# Substitutions in a minibinder against MarR

The target was the DNA-binding transcriptional repressor MarR from Corynebacterium.

Target sequence: MVSQISRQIKRSSRQLPLAPHQMRALRIIAEGDVRPARLAEQLKITPRAVTDVVDALTAEGLVATAPDPADRRAKIVTATDAGISHLEATRQARARISQRMFGALSPAEQEELYTLLSRVLEDSP

Starting binder sequence: HKSALEQIKELMQKVIREGNFSDAEIHDLIDRAEEIADAAGTKEARELFELVFKKLEIYLLMKNQ

Co-folded model of the target and the binder:
Amino acid sequence: MVSQISRQIKRSSRQLPLAPHQMRALRIIAEGDVRPARLAEQLKITPRAVTDVVDALTAEGLVATAPDPADRRAKIVTATDAGISHLEATRQARARISQRMFGALSPAEQEELYTLLSRVLEDSP
Amino acid sequence: HKSALEQIKELMQKVIREGNFSDAEIHDLIDRAEEIADAAGTKEARELFELVFKKLEIYLLMKNQ
Repeated sequence: MVSQISRQIKRSSRQLPLAPHQMRALRIIAEGDVRPARLAEQLKITPRAVTDVVDALTAEGLVATAPDPADRRAKIVTATDAGISHLEATRQARARISQRMFGALSPAEQEELYTLLSRVLEDSP
Repeated sequence: HKSALEQIKELMQKVIREGNFSDAEIHDLIDRAEEIADAAGTKEARELFELVFKKLEIYLLMKNQ
């Protein structure tokens, strides 16, 4: 089962949730137009897997594919306005959760908690 | 093959050791940890992901103040 935090983030975005690898792909595409082969390299997935990811994002209206202006035999993937908005909605949902969890803490208390969580993670079996 | 718990711990060891990550890199790490936990489907992996999420969100909060 997906964690309560992950579900709360996805519901707060007011859109159908994307799988984590789809979110990673969308973030890369939004940082700059990219050919599918380069995207596959960055995600460390196969060319077929990146085709499936791009197709899913296209079907949701979050990205678009067009001929690369530098080489019209190649395709380039671009984020749409909806894709940019989806990334921002996810960031805002995550920020709302963290503000609810930690916003009452002073900066010094936040740093103390960060250090304690680092120790818990380093020492966990 | 490495367990989900081992994979999540390896991601966090990079964060602890290397530090100084951009916001985009932190969000990428959160998504990678969630993907591992979702694939495992166990309570233990989910709980570890939640700790990772909390640590990385505090990092972002501190970094952007």

Every structure and binding outcome described here came from computation rather than experiment.

## Design 1: K9R

Against the starting design, K9R likely tied on predicted binding. Lys9, in the binder's first helix, had hydrogen-bonded to the backbone of target Ser124 and Pro125. Arginine lost the packing against those residues but kept the hydrogen bonds, which may explain the tie. The starting sequence remained the working design.

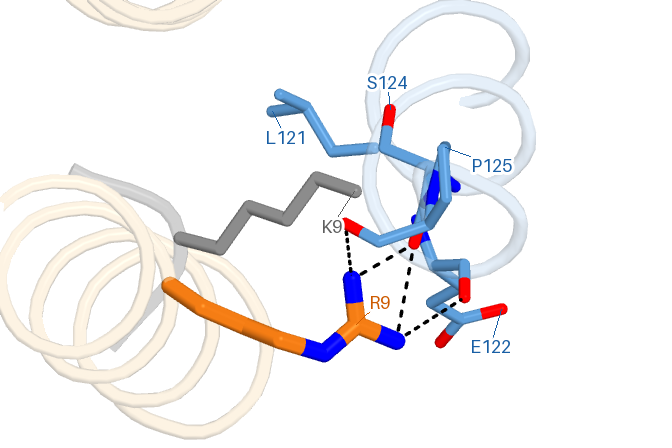
K9R beside target Ser124 and Pro125, with the old side chain gray, the new one orange and target residues blue. Each close-up shows one of several predicted models, with close polar atoms joined by dashes; the text goes by what most predictions agree on, which may be fewer bonds.

## Design 2: D28L

D28L made predicted binding far weaker and was dropped. Asp28, in the binder's second helix, had formed a salt bridge with target Arg24. The variant could not be placed reliably on the target, but leucine has no charge, so losing that pairing was a plausible cause.

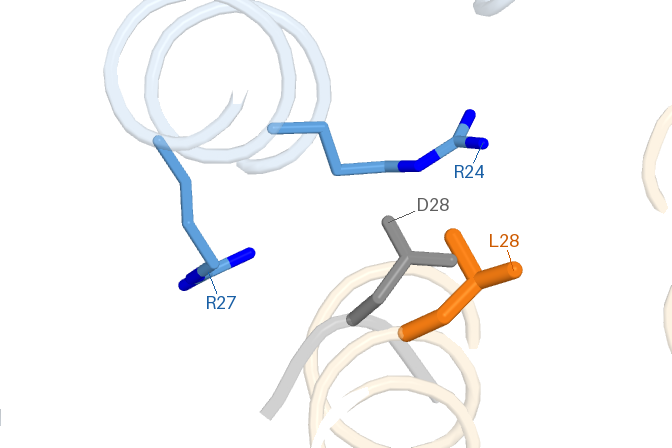
D28L overlaid on the earlier design's pose, near target Arg24 and Arg27.

## Design 3: K9R and M62Q

Here K9R and M62Q were examined together, and modelled binding was greatly diminished. Met62, in the binder's third helix, had rested against target Gln110, Glu111 and Tyr114. No dependable complex emerged, but since K9R alone had been neutral, suspicion fell on trading hydrophobic methionine for polar glutamine. Neither substitution was kept.

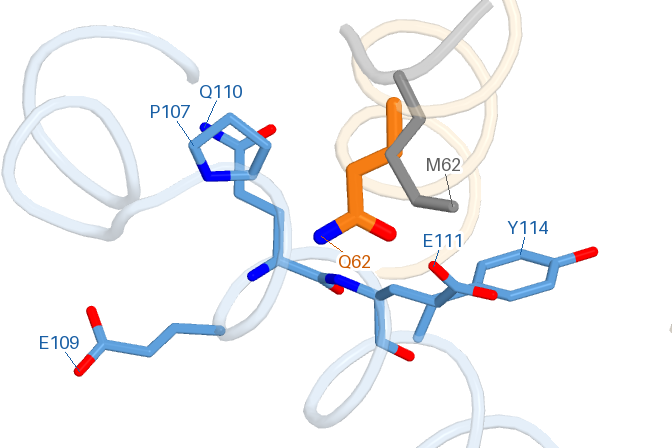
M62Q overlaid on the earlier design's pose, near target Gln110, Glu111 and Tyr114.

## Design 4: H27N and E50R

H27N with E50R made for a far worse predicted binder and was discarded. Binder His27 had lain against target Arg91 and Arg94, hydrogen-bonding to the latter, while binder Glu50 had met target Ser3 and Ile5. Asparagine offers less surface than histidine, and arginine reverses glutamate's charge. Either could have hurt, and the variant's position on the target was too uncertain to offer clues.

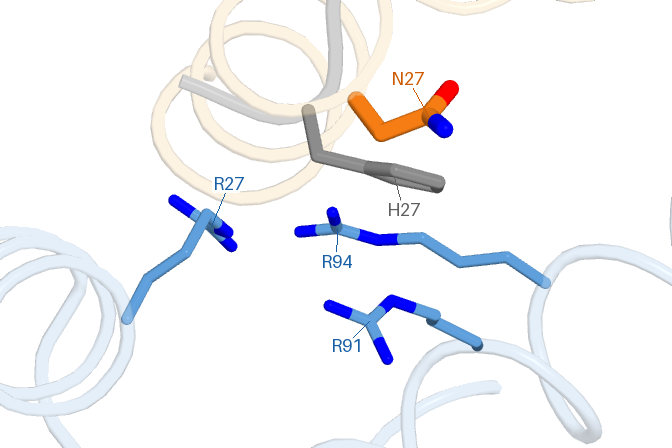
H27N overlaid on the earlier design's pose, near target Arg27, Arg91 and Arg94.

## Design 5: K54A and I58L

Against the working design, K54A with I58L likely won on predicted binding. Binder Lys54 had pressed against the hydrophobic target residues Met101 and Phe102, which alanine only grazed. Binder Leu58 kept isoleucine's partners, target Phe102, Gln110, Leu113 and Tyr114.

Removing a charge from this nonpolar patch may have helped, or leucine's branching may have fitted better. The two effects were not separated, and both substitutions entered the working design.

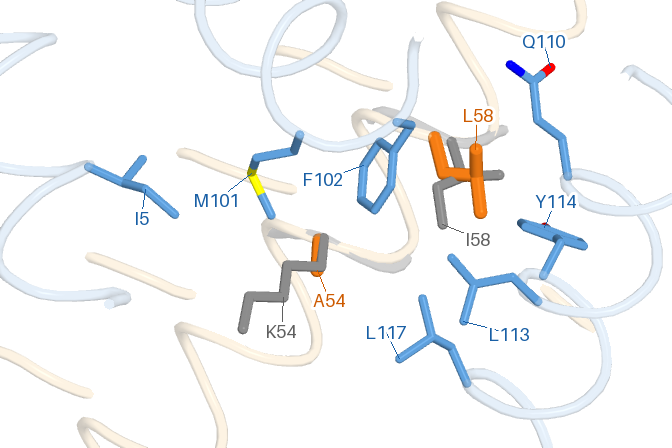
K54A and I58L among target Met101, Phe102, Gln110, Leu113 and Tyr114.

## Design 6: A24K and E50R

A24K with E50R made computed binding weaker. Binder Lys24 formed a salt bridge with target Glu31, which alanine had scarcely reached. Binder Arg50, however, gave up glutamate's contact with target Val2 and only brushed Met1. E50R had now appeared in two losing pairs, suggesting a poor fit near the start of the target chain, though it was not tested alone. The pair was dropped.

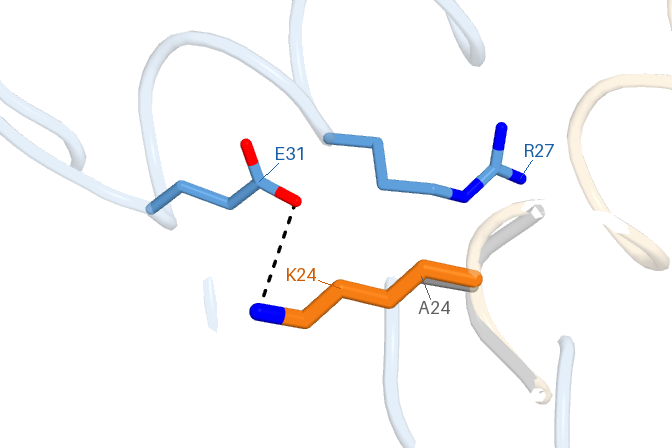
A24K beside target Arg27 and Glu31.

## Design 7: K9R

K9R was examined again, now in the updated working design, and predicted binding was essentially unaffected. Binder Lys9 had hydrogen-bonded to the backbone of target Ser124, whereas arginine merely skimmed Leu121. That bond therefore seemed to contribute little. Lysine stayed.

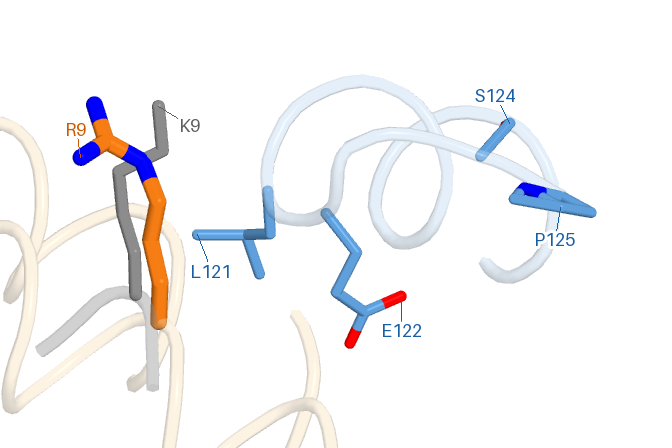
K9R near target Leu121, Glu122, Ser124 and Pro125.

## Design 8: E57G

E57G made for a better predicted binder and was carried forward. Binder Glu57 had leaned on target Arg94, while glycine made only faint contact with Ser98. With the glutamate gone, binder His27 and Ile30 gained packing against Arg94. Glycine usually costs helix stability, but here removing a side chain may have let the second helix settle more closely on the target.

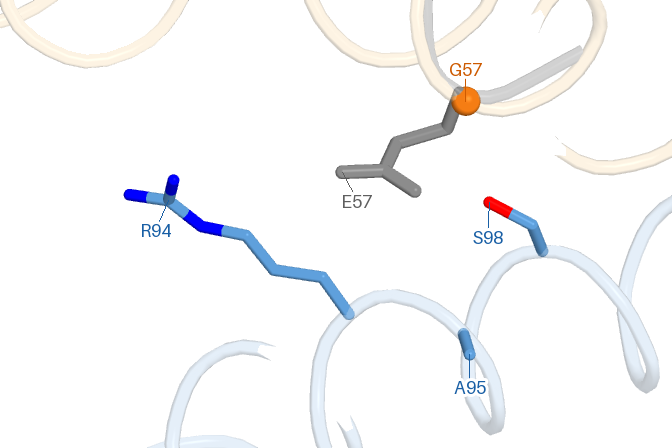
E57G near target Arg94, Ala95 and Ser98.

## Design 9: A24H and L58Y

Against the working design, A24H with L58Y likely lost on predicted binding, by a wide margin. Binder His24 gained a hydrogen bond to target Glu31. Binder Tyr58 lost leucine's contact with target Leu113 and reached Glu111, while binder Met62 lost its hold on Gln110 and Glu111. The ring may have been too large for this site, although His24 could not be cleared of blame. Neither was kept.

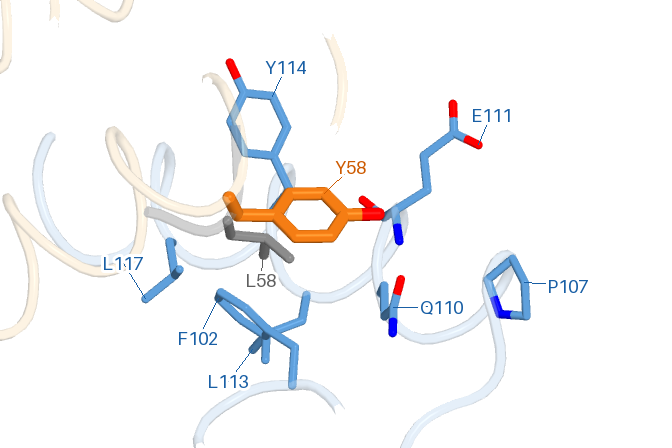
L58Y among target Phe102, Gln110, Glu111, Leu113 and Tyr114.

## Design 10: I30R and L58F

I30R with L58F made modelled binding far weaker, leaving no trustworthy structure to inspect. Binder Ile30 had touched target Arg94, so an arginine there risked repulsion. Phenylalanine again put a ring where binder Leu58 had fitted among target Phe102, Leu113 and Tyr114. Either could have been responsible, and both were discarded.

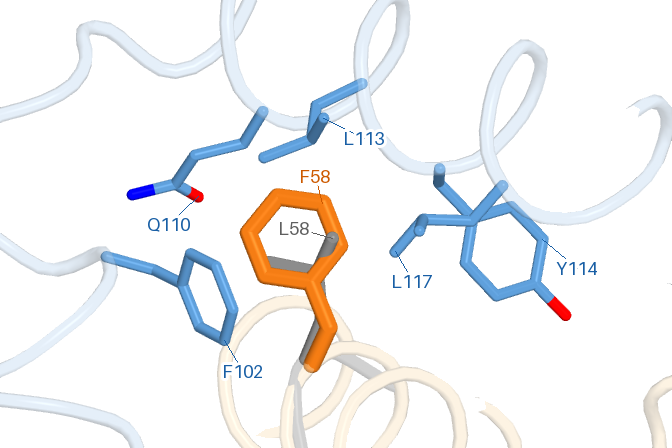
L58F near target Phe102, Gln110, Leu113 and Tyr114.

## Design 11: I30R and Y59E

Here I30R was paired with Y59E, and expected binding was sharply diminished. Binder Arg30 placed its positive charge close to target Arg94, supporting the idea of repulsion. Binder Glu59 kept tyrosine's contact with target Tyr114 and added a hydrogen bond, but gave up an aromatic surface, which may also have mattered. The working design stood.

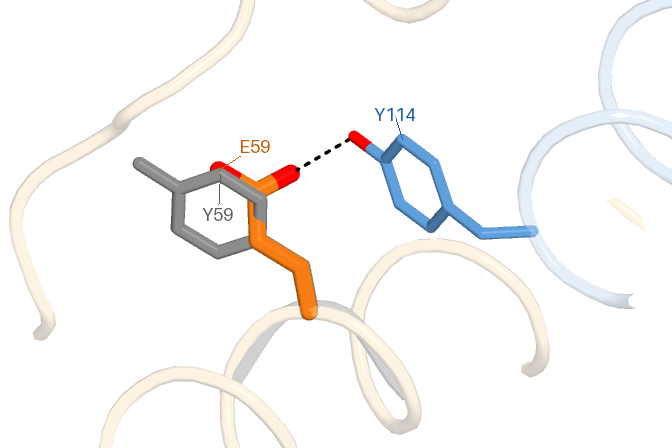
Y59E beside target Tyr114.

## Design 12: R17F and D31E

R17F with D31E made for a worse predicted binder and was set aside. Binder position 17 had no consistent target contact in either model. Binder Glu31 preserved aspartate's salt bridges to target Arg27 and Arg94, but shifted its packing from Pro20 toward Met23 and Arg94. The shorter acid may have fitted better, though an indirect effect of Phe17 remained possible.

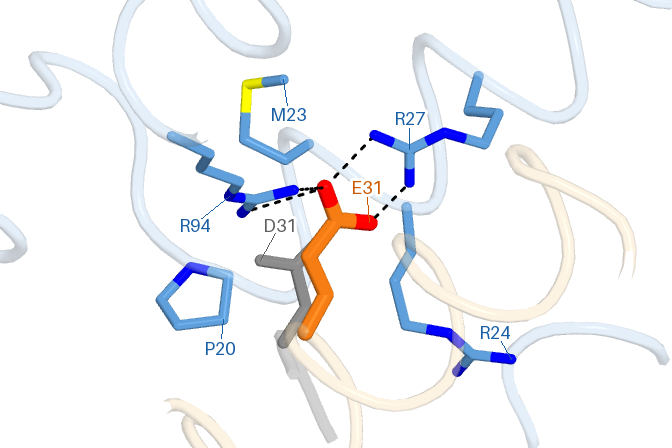
D31E among target Pro20, Met23, Arg24, Arg27 and Arg94.

## Design 13: M12A and K55F

Against the working design, M12A with K55F likely won on predicted binding. Binder Phe55 lost lysine's hydrogen bond to target Ser118 but covered the same residues: Tyr114, Leu117, Ser118 and Leu121. An aromatic ring plausibly suited this largely hydrophobic surface better than a charged chain.

Binder Ala12, like the methionine before it, hardly reached Leu121. Nearby, binder Lys9 gained contact with that leucine and binder Gln13 hydrogen-bonded to its backbone, so the smaller residue may have helped by making room. Both substitutions joined the working design.

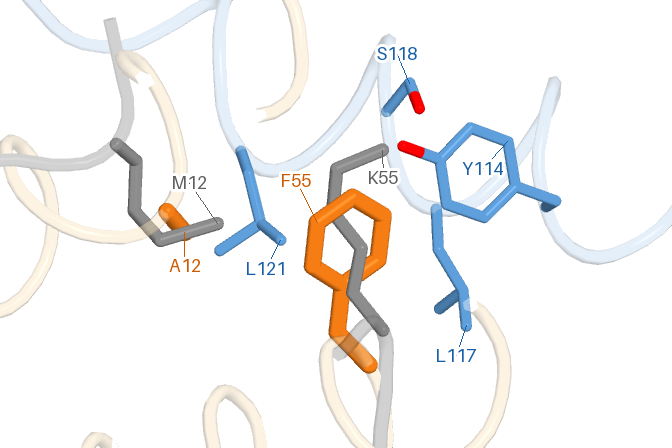
K55F and M12A near target Tyr114, Leu117, Ser118 and Leu121.

## Design 14: F55R and L61M

F55R with L61M made computed binding weaker. Binder Arg55 kept phenylalanine's partners and added hydrogen bonds to target Tyr114 and Ser118, but these may not have repaid the cost of returning a charge to that surface. Binder Met61 also exchanged leucine's contact with target Gln110 for one with Ser98, so the cause was not isolated. Neither was retained.

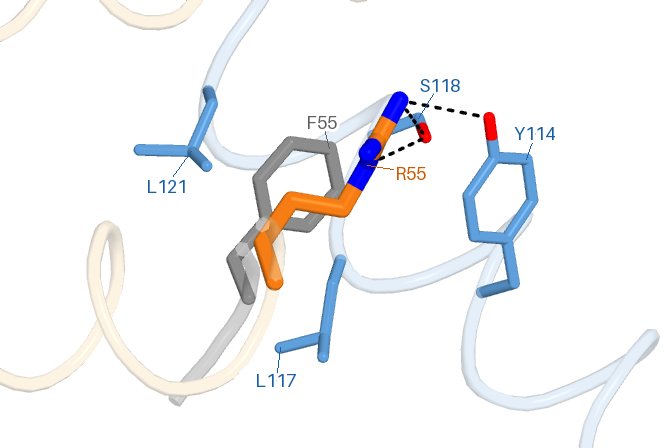
F55R beside target Tyr114, Leu117, Ser118 and Leu121.

## Design 15: F49V

Here F49V was examined alone, and predicted binding was diminished. Neither residue at binder position 49 held a lasting contact with the target, so direct contacts did not explain the loss. Phenylalanine may have supported the binder's own helices, since packing shifted elsewhere and binder Leu51 parted from target Leu121. Phe49 stayed.

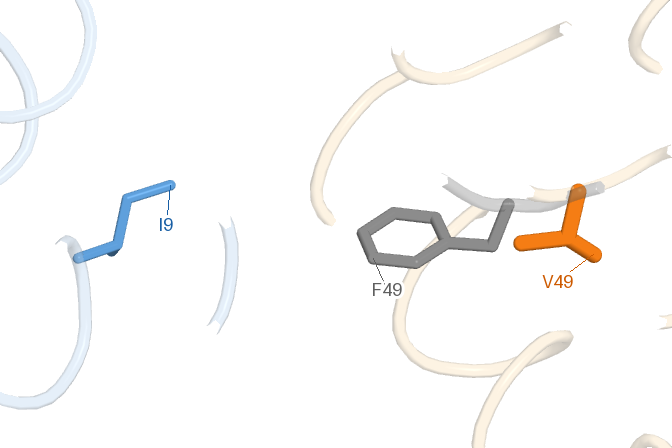
F49V shown with target Ile9.

## Design 16: H27D and L48M

H27D with L48M made for an essentially unchanged binder in the predictions. Binder Asp27 replaced histidine's packing and hydrogen bonding with salt bridges to target Arg91 and Arg94, perhaps an even trade. Binder position 48 only grazed target Leu121 with either side chain. The pair was not adopted.

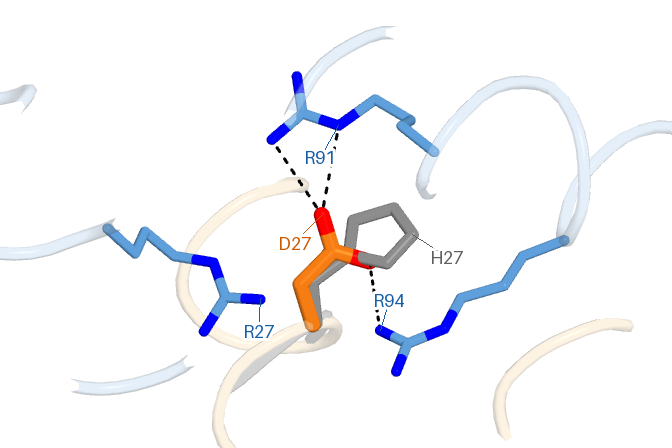
H27D among target Arg27, Arg91 and Arg94.

## Design 17: H27W and F55I

Against the working design, H27W with F55I likely lost on predicted binding. Binder Trp27 still lay against target Arg91 and Arg94 but lacked histidine's hydrogen bond. Binder Ile55 no longer reached target Ser118, covering less of the helix than phenylalanine had. Either loss could have accounted for the result, and both substitutions were dropped.

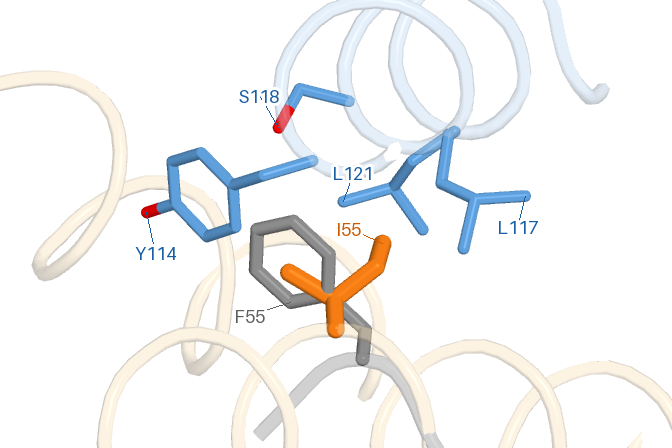
F55I near target Tyr114, Leu117, Ser118 and Leu121.

## Design 18: A54G and Y59F

A54G with Y59F made no clear difference to modelled binding. Binder Gly54 loosened alanine's contact with target Met101, while binder Phe59 stayed against target Tyr114. Unless their effects cancelled, neither the alanine methyl nor the tyrosine hydroxyl seemed important. The working design was left as it was.

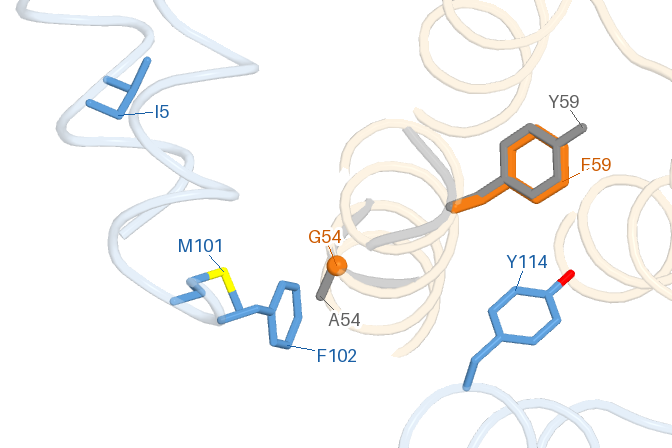
A54G and Y59F near target Met101, Phe102 and Tyr114.

## What the predictions favored

Design 13 was the best overall, carrying M12A, K54A, K55F, E57G and I58L. It was predicted to bind far better than the starting design, and its interface was modelled with confidence.

Final binder sequence: HKSALEQIKELAQKVIREGNFSDAEIHDLIDRAEEIADAAGTKEARELFELVFAFLGLYLLMKNQ

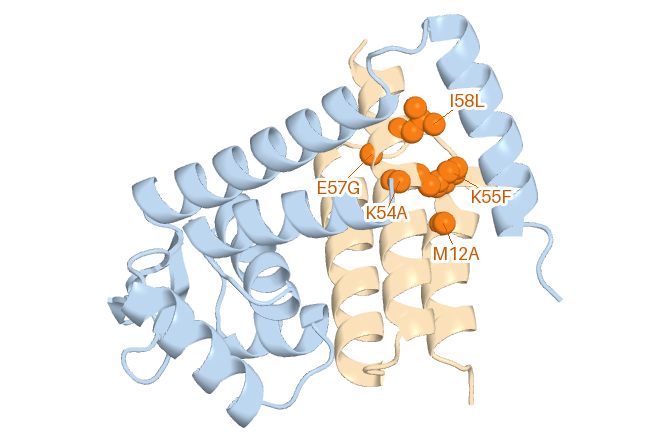
The whole final complex, with the target pale blue, the binder pale orange and side chains that differ from the start as orange spheres.

On the binder's second helix, the predictions favored acids facing the target's arginines. Asp28 and Glu35 paired with target Arg24, Asp31 with target Arg27 and Arg94, and Asp23 with target Arg91. Of these, Asp28 had the clearest support from a single substitution. Position 27 accepted histidine or aspartate, each able to make a polar bond to Arg94, while uncharged Ile30 sat against the same arginine.

On the third helix, they favored hydrophobic side chains sized to the target surface from Met101 to Leu121: phenylalanine at 55, leucine at 58, an aromatic ring at 59 and methionine at 62. Small residues suited positions 54 and 57, and Phe49 was worth keeping despite its lack of a firm target contact.

The predictions argued against replacing Asp28 with leucine or shrinking Phe49 to valine. With less certainty, because the substitutions came in pairs, they also disfavored arginine at binder positions 30, 50 and 55, a longer acid at 31, aromatic rings at 58 and glutamine at 62. An added hydrogen bond or salt bridge was no guarantee of stronger predicted binding.